# A nanobody against a Cryobacterium thioredoxin family protein

The target is a thioredoxin family protein from Cryobacterium, or possibly one domain of it. Its site combines a helix face with a neighbouring strand and loop.

Target sequence: MTTIELLYIAGCPNSVQALIRLQRAVDNTMHSNTVITSTLIDSAETAGQVLFAGSPTILVDGVDLFPSDGRTSDLACRIYVTPNGMAGAPTQEQIEAALAAHG

Starting nanobody: EVQLVESGGGVVQPGGSLRLSCAASGFTGLILSEYWYRQAAGIERELIASISRFGSIDYADSVKGRFTISRDNSENTMYLQMNSLRAEDTGLYYCVKYELRRITPRKGELPKHWGQGTLVTVSS

The two are predicted to dock like this:
Amino acid sequence: MTTIELLYIAGCPNSVQALIRLQRAVDNTMHSNTVITSTLIDSAETAGQVLFAGSPTILVDGVDLFPSDGRTSDLACRIYVTPNGMAGAPTQEQIEAALAAHG
Amino acid sequence: EVQLVESGGGVVQPGGSLRLSCAASGFTGLILSEYWYRQAAGIERELIASISRFGSIDYADSVKGRFTISRDNSENTMYLQMNSLRAEDTGLYYCVKYELRRITPRKGELPKHWGQGTLVTVSS
Repeated sequence: MTTIELLYIAGCPNSVQALIRLQRAVDNTMHSNTVITSTLIDSAETAGQVLFAGSPTILVDGVDLFPSDGRTSDLACRIYVTPNGMAGAPTQEQIEAALAAHG
Repeated sequence: EVQLVESGGGVVQPGGSLRLSCAASGFTGLILSEYWYRQAAGIERELIASISRFGSIDYADSVKGRFTISRDNSENTMYLQMNSLRAEDTGLYYCVKYELRRITPRKGELPKHWGQGTLVTVSS
């Protein structure tokens, strides 16, 4: 069973849109036994307990799906480089490619 | 208990039209995305149409231009308008929805829910 977790903070928009893109990407690339969860990070203490690299962070079995893109150690909004420019979340296509390369 | 109930299936001649409905109840969380699947006898289920919470719509090539997905949030109902029906459109049509369900104030899950299906038969 593969576990996928989206980590986010309340101050950054797009967590719901990122969840939709993630859910669609998983449906297109992975087995039906994949579990997707979302986790609100509301403190630096909570952020320190997981591999959080800015909002949103997508973890696959605890490992950052985008290890080189826009990482920050702060409770802050993460920046992703996309084909359409800089954005607050990866595209569905980027998530699909990353999931395929991951596994 | 989440329930999805499809209706509107039936027998129609080629070139005809049908409108399928999917009524939803029992959701406690946010519905993220909604789908229509179909299954012909002996074949795997096929995703034919989707609509996201933000209104993004996609269709399978086999139905594009003939089918239209829509949603009425005031009635908690999703629709599939099927026009120019062909024999190969015969099958059992399923409504599918993903829910963002809060387990704790900080944790959510994304369960997938299926209806029981409504039968569409296109025959001359």

Numbering is sequential along each chain and follows no antibody scheme. All three binder CDRs meet the target helix between Val16 and Asp27, while CDR3 also pairs, backbone to backbone, with target Ile36, Ser38 and Leu40. Every structure and effect on binding here comes from computer prediction rather than measurement. Each variant is made from, and compared with, the best so far, called the working design.

## CDR1 and CDR2 on the helix

What does Arg53Tyr do in CDR2, where the arginine only grazes target Val16 and Ile20? The variant is a better predicted binder and becomes the working design. Tyrosine grazes the same pair, and binder Lys107 loses its packing on target Thr39. The contacts do not explain the gain, though a ring may suit this nonpolar patch better than a charge.

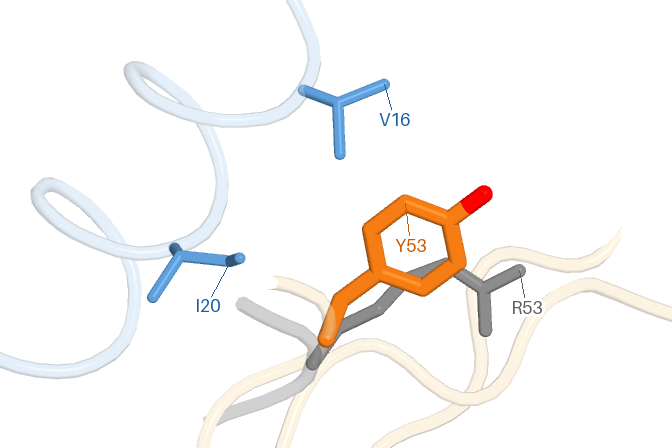
Arg53Tyr beside target Val16 and Ile20, with the old side chain gray, the new one orange and target residues blue. In every panel, a dashed line is a polar contact in that particular model; the text follows the consensus of the predictions, so the two can differ.

Binder Ile51 hardly reaches target Arg24, so does Ile51Val matter? The modelled interface deteriorates, and isoleucine stays. Valine makes no lasting target contact, although binder Tyr35 gains packing on Arg24. Perhaps the larger side chain helps support CDR2.

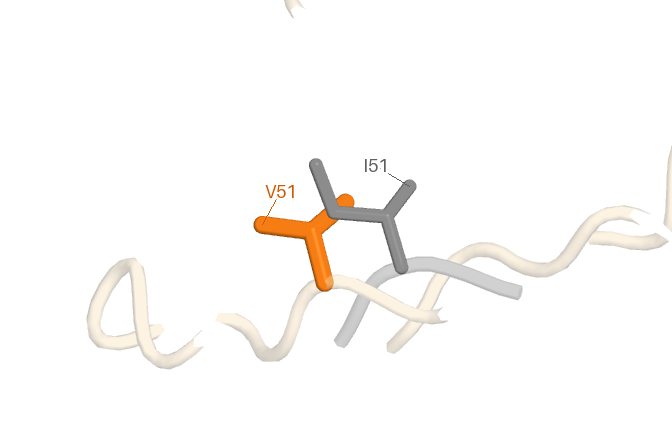
Ile51Val, with no target residue near enough to draw.

How does Ser33Tyr + Arg102Met fare, given that the serine hydrogen-bonds to target Gln23 and the arginine to target Tyr8? It is a far poorer predicted binder and is dropped. No reliable bound arrangement emerges. Tyrosine may crowd the helix, and methionine cannot replace arginine's hydrogen bond, but neither edit can be blamed separately.

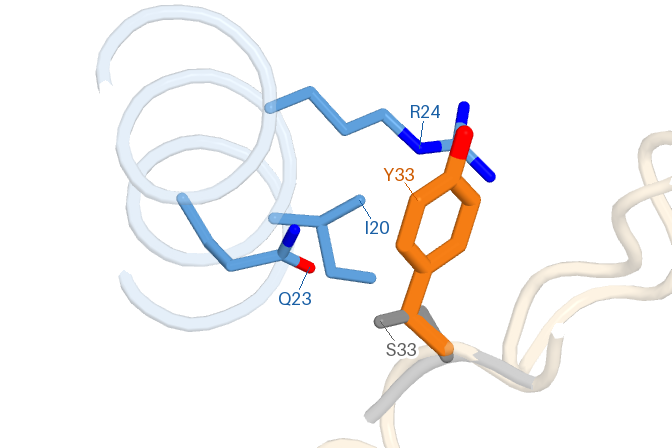
Ser33Tyr laid onto the earlier design's pose, with target Ile20, Gln23 and Arg24.

Binder Tyr35 rests on target Gln23 and hydrogen-bonds to both Gln23 and Arg24. What follows from Tyr35Glu? The variant is predicted to bind far more weakly, so tyrosine remains. The binder can no longer be placed with confidence. Although glutamate could complement Arg24 in charge, it probably lacks the ring's reach and packing surface.

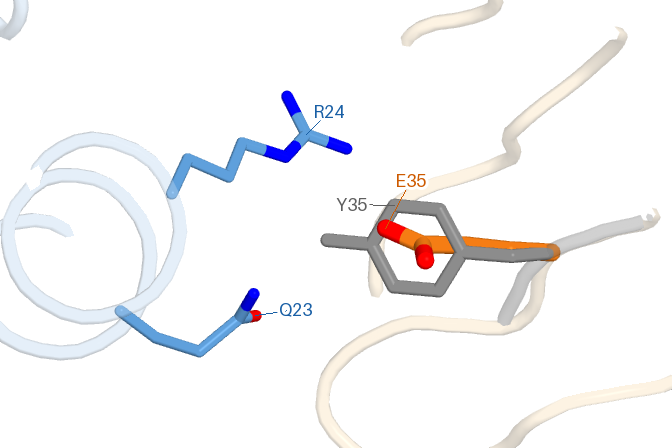
Tyr35Glu laid onto the earlier design's pose, with target Gln23 and Arg24.

## The paired strand and the helix rim

What happens with Gly108His in CDR3, where glycine shares a backbone hydrogen bond with target Ser38? The edit is predicted to be beneficial and joins the working design. Histidine keeps that bond and adds no contact. One possible reason is that a residue less flexible than glycine steadies the strand pairing.

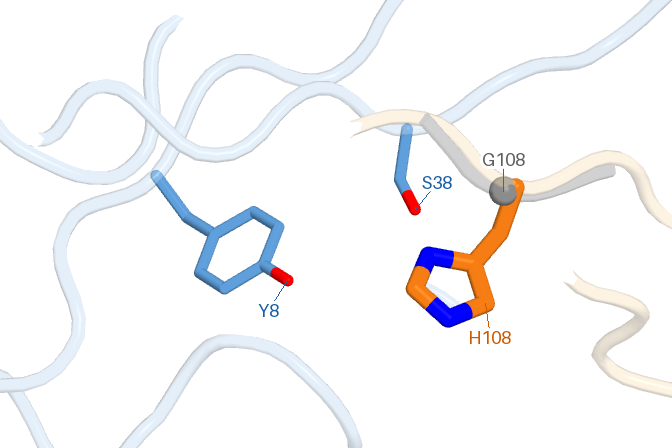
Gly108His with target Tyr8 and Ser38.

Neither binder Ser56 nor Pro111 consistently touches the target. Can Ser56Asp + Pro111Val make a difference? The modelled interface improves, and both edits are carried forward. Asp56 brushes target Gln17, while Val111 still has no regular partner. Binder Tyr35, Tyr53 and Glu109 gain packing on target Gln23, Val16 and Val35, respectively, while binder Tyr98, Arg106 and Leu110 lose it on target Asp27, Asp42 and Leu19. The binder seems to settle differently, and the credit belongs to the pair.

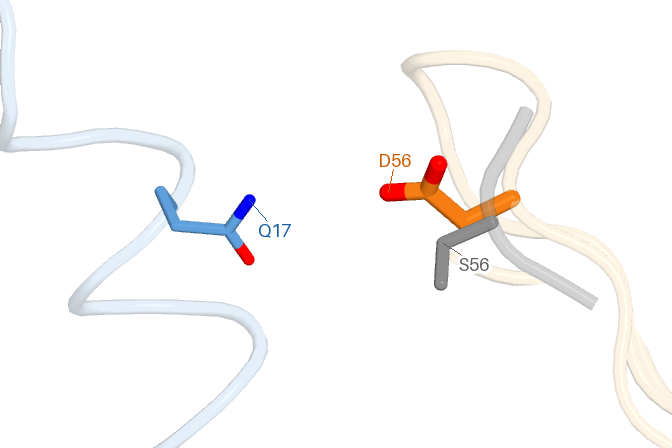
Ser56Asp with target Gln17.

What of Ser52Phe, which puts a ring where serine skims target Ile20 and Arg24? Predicted binding is about the same, and serine stays. Phenylalanine packs against both residues and binder Asp58 gains a salt bridge to Arg24, but binder Tyr35 loses its Gln23 packing and Arg24 hydrogen bond. The gains and losses may cancel.

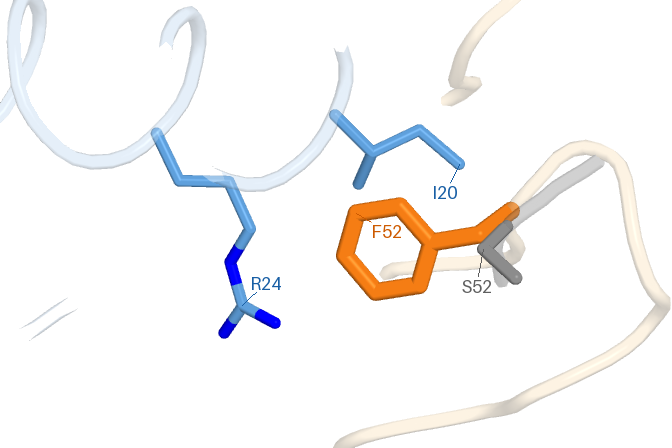
Ser52Phe with target Ile20 and Arg24.

Binder Glu34 has no stable target contact, and His108 bonds to the backbone of target Ser38. How does Glu34Gln + His108Phe compare? The pair is predicted to be neutral and is not kept. Gln34 also lacks a partner, and Phe108 retains the bond, which needs no particular side chain.

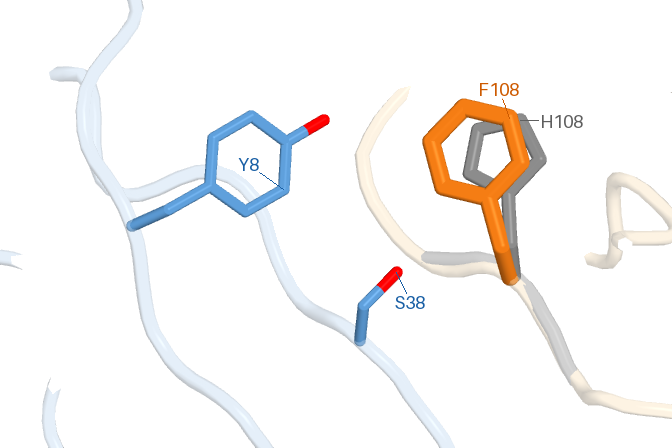
His108Phe with target Tyr8 and Ser38.

Binder Ser50 lightly touches target Arg24, while Arg106 lies against target Leu40, bonds to its backbone and forms a salt bridge with target Asp42. What does Ser50Asn + Arg106Lys bring? The modelled interface holds level, leaving the working design unchanged. Asn50 hydrogen-bonds to Arg24. Lys106 shifts its packing to Asp42 but keeps the backbone bond and salt bridge, suggesting that either positive residue can serve.

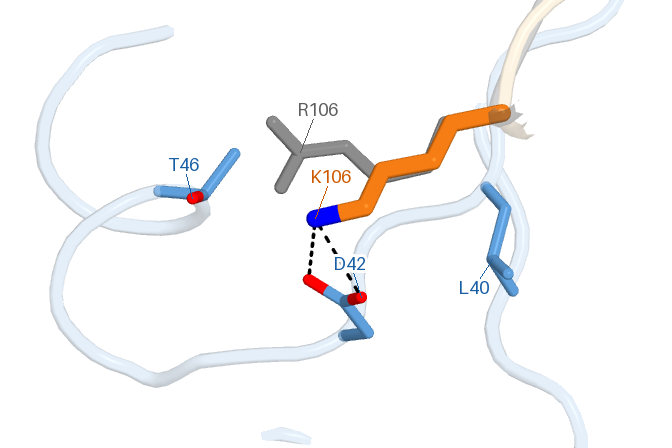
Arg106Lys with target Leu40, Asp42 and Thr46.

## Around target Leu19, Ile20 and Gln23

Binder Leu100 sits against target Leu19. How does Leu100Phe fit there? It gives a poorer predicted binder, so leucine stays. The ring reaches target Ser38 as well as Leu19, and binder Leu110 gains packing on Leu19. However, binder Tyr53 loses its packing on target Val16, and binder Arg106 shifts its packing from target Leu40 to Asp42. The extra bulk may disturb the surrounding fit.

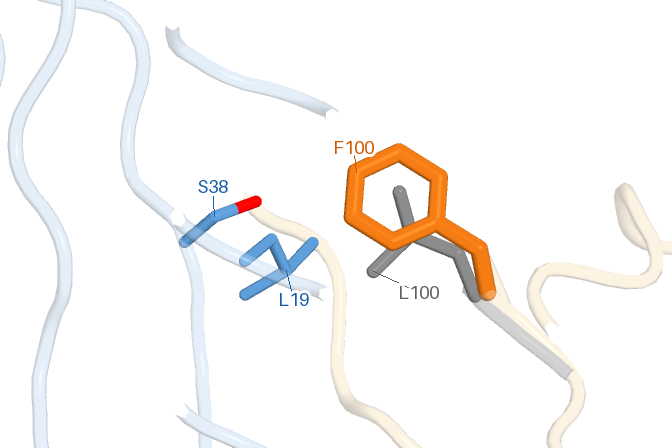
Leu100Phe with target Leu19 and Ser38.

What if Ser33Gly removes the binder side chain at a position that hydrogen-bonds to target Gln23? Predicted binding hardly changes, and the working design keeps serine. Glycine has no persistent contact, and binder Tyr35 stops packing against Gln23. That hydrogen bond thus looks dispensable, so any harm from the earlier Tyr33 more likely comes from size.

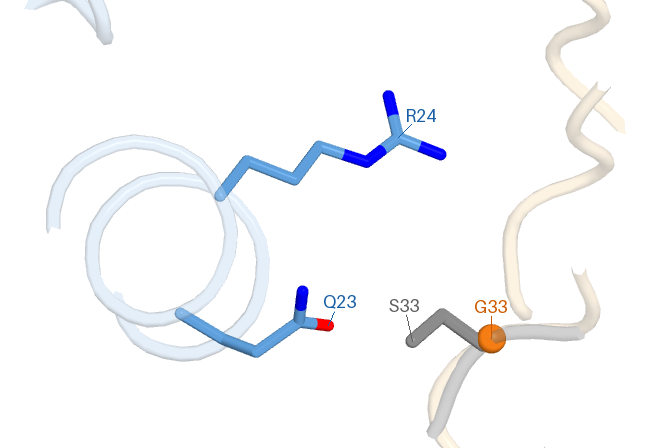
Ser33Gly with target Gln23 and Arg24.

Back at binder Ser52, in faint contact with target Ile20 and Arg24, what does Ser52Thr do? It is predicted to be neutral and is set aside. Threonine packs against Ile20, binder Ser50 gains a hydrogen bond to Arg24 and binder Arg106 gains packing on target Asp42, while binder Tyr53 loses it on target Val16. As with phenylalanine, added contact here seems to be offset elsewhere.

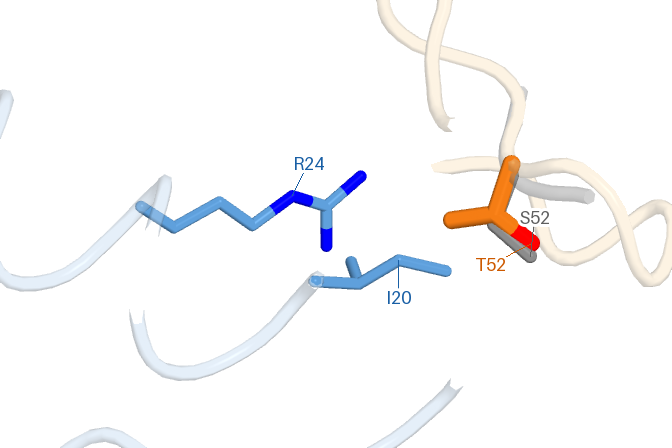
Ser52Thr with target Ile20 and Arg24.

Binder Phe54 covers target Val16, Gln17 and Ile20. Does the hydroxyl added by Phe54Tyr change anything? The variant is a comparable predicted binder, and phenylalanine remains. Tyrosine covers the same residues, suggesting that the shared ring does the work.

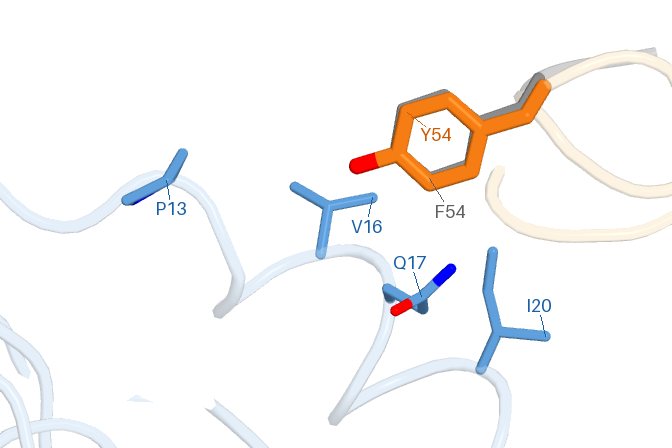
Phe54Tyr with target Pro13, Val16, Gln17 and Ile20.

Binder Leu32 nestles against target Leu19 and Ile20, while Leu110 meets target Gln23 and Ile36 and bonds to the latter's backbone. What comes of Leu32Trp + Leu110Phe? The pair is predicted to be strongly deleterious and is discarded. Without a dependable model of the complex, no new contacts can be read. One or both rings may be too large for these positions.

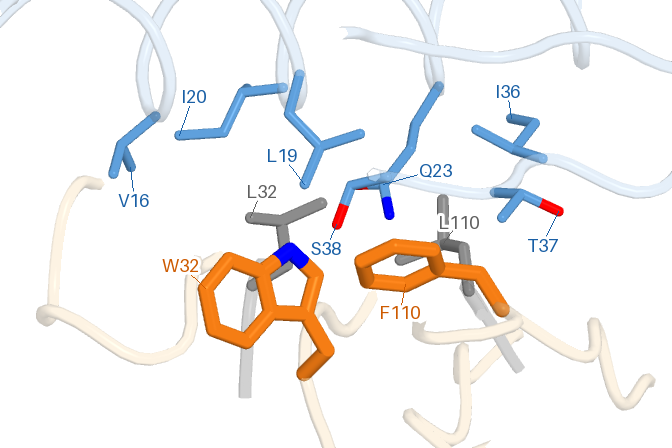
Leu32Trp + Leu110Phe with target Val16, Leu19, Ile20, Gln23, Ile36, Thr37 and Ser38.

## Beside target Ser38, Val16 and Arg24

What does His108Phe do alone, where histidine pairs with the backbone of target Ser38? The variant is predicted to bind about as tightly, so histidine stays. The backbone bond persists, while binder Arg106 loses its packing on target Leu40. The similar showing of both rings fits the idea that backbone shape matters most here.

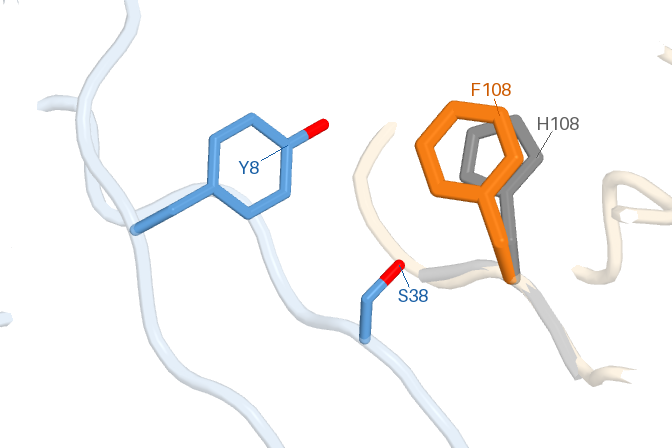
His108Phe beside target Tyr8 and Ser38.

Binder Tyr53 now leans on target Val16. How does Tyr53Val fare? The modelled interface is about as good, and tyrosine is retained. Valine only grazes target Val16 and Ile20, and binder Arg106 moves its packing from target Leu40 to Asp42. The earlier gain at position 53 may therefore owe more to removing arginine than to adding a ring.

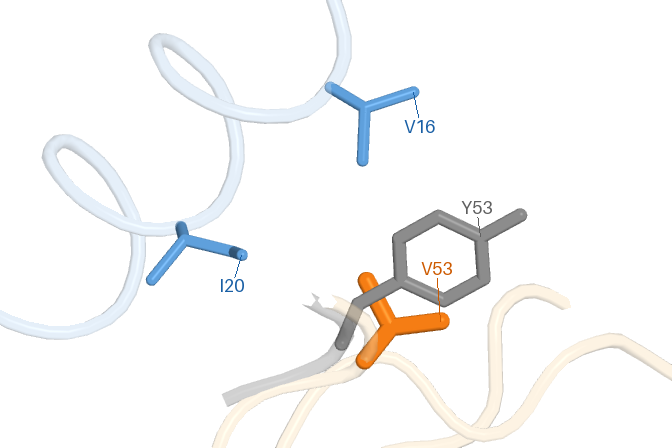
Tyr53Val with target Val16 and Ile20.

What is the effect of Ser50Ala, where serine just reaches target Arg24? The edit is predicted to be neutral and is not adopted. Alanine touches Arg24 just as lightly, and binder Arg106 again trades packing on target Leu40 for Asp42. The serine hydroxyl appears to contribute little.

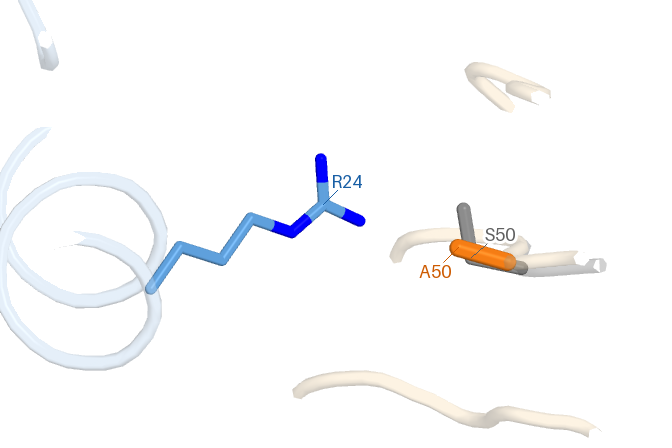
Ser50Ala with target Arg24.

## The whole interface

The best design of the series carries Arg53Tyr + Ser56Asp + Gly108His + Pro111Val. It is a far better predicted binder than the start, with a confidently modelled interface.

Final sequence: EVQLVESGGGVVQPGGSLRLSCAASGFTGLILSEYWYRQAAGIERELIASISYFGDIDYADSVKGRFTISRDNSENTMYLQMNSLRAEDTGLYYCVKYELRRITPRKHELVKHWGQGTLVTVSS

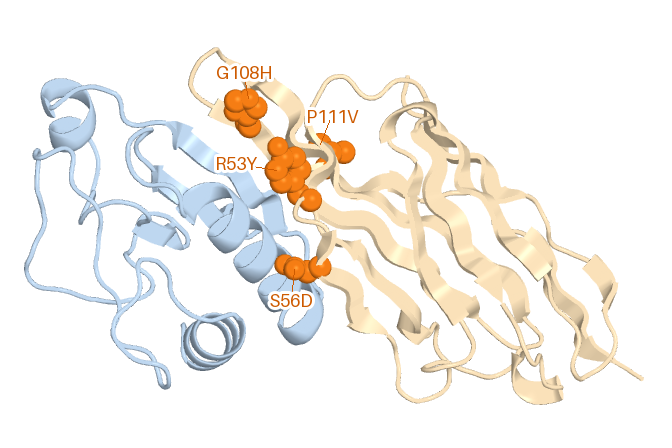
The final complex, with the target pale blue, the binder pale orange and side chains that differ from the start as orange spheres.

On the helix, the predictions favor nonpolar cover for target Val16, Leu19 and Ile20, supplied by leucines at binder positions 32 and 100 and an aromatic ring at 54, with tyrosine or valine rather than arginine at 53. At the helix's polar end they favor binder Tyr35, which hydrogen-bonds to target Gln23 and Arg24. Binder Tyr98 bonds to target Asp27, though no variant tests it.

Along the strand, they favor backbone pairing through binder positions 106, 108 and 110, with a positive side chain at 106 facing target Asp42, histidine or phenylalanine rather than glycine at 108, and leucine retained at 110. Binder Asp56 and Val111 are supported only as a pair, and positions 50 and 52 tolerate change without predicted gain.

The predictions disfavor glutamate at binder position 35, shortening Ile51 and enlarging Leu100 to phenylalanine, along with the pairs Ser33Tyr + Arg102Met and Leu32Trp + Leu110Phe. Against this target, added contacts alone do not make a better predicted binder.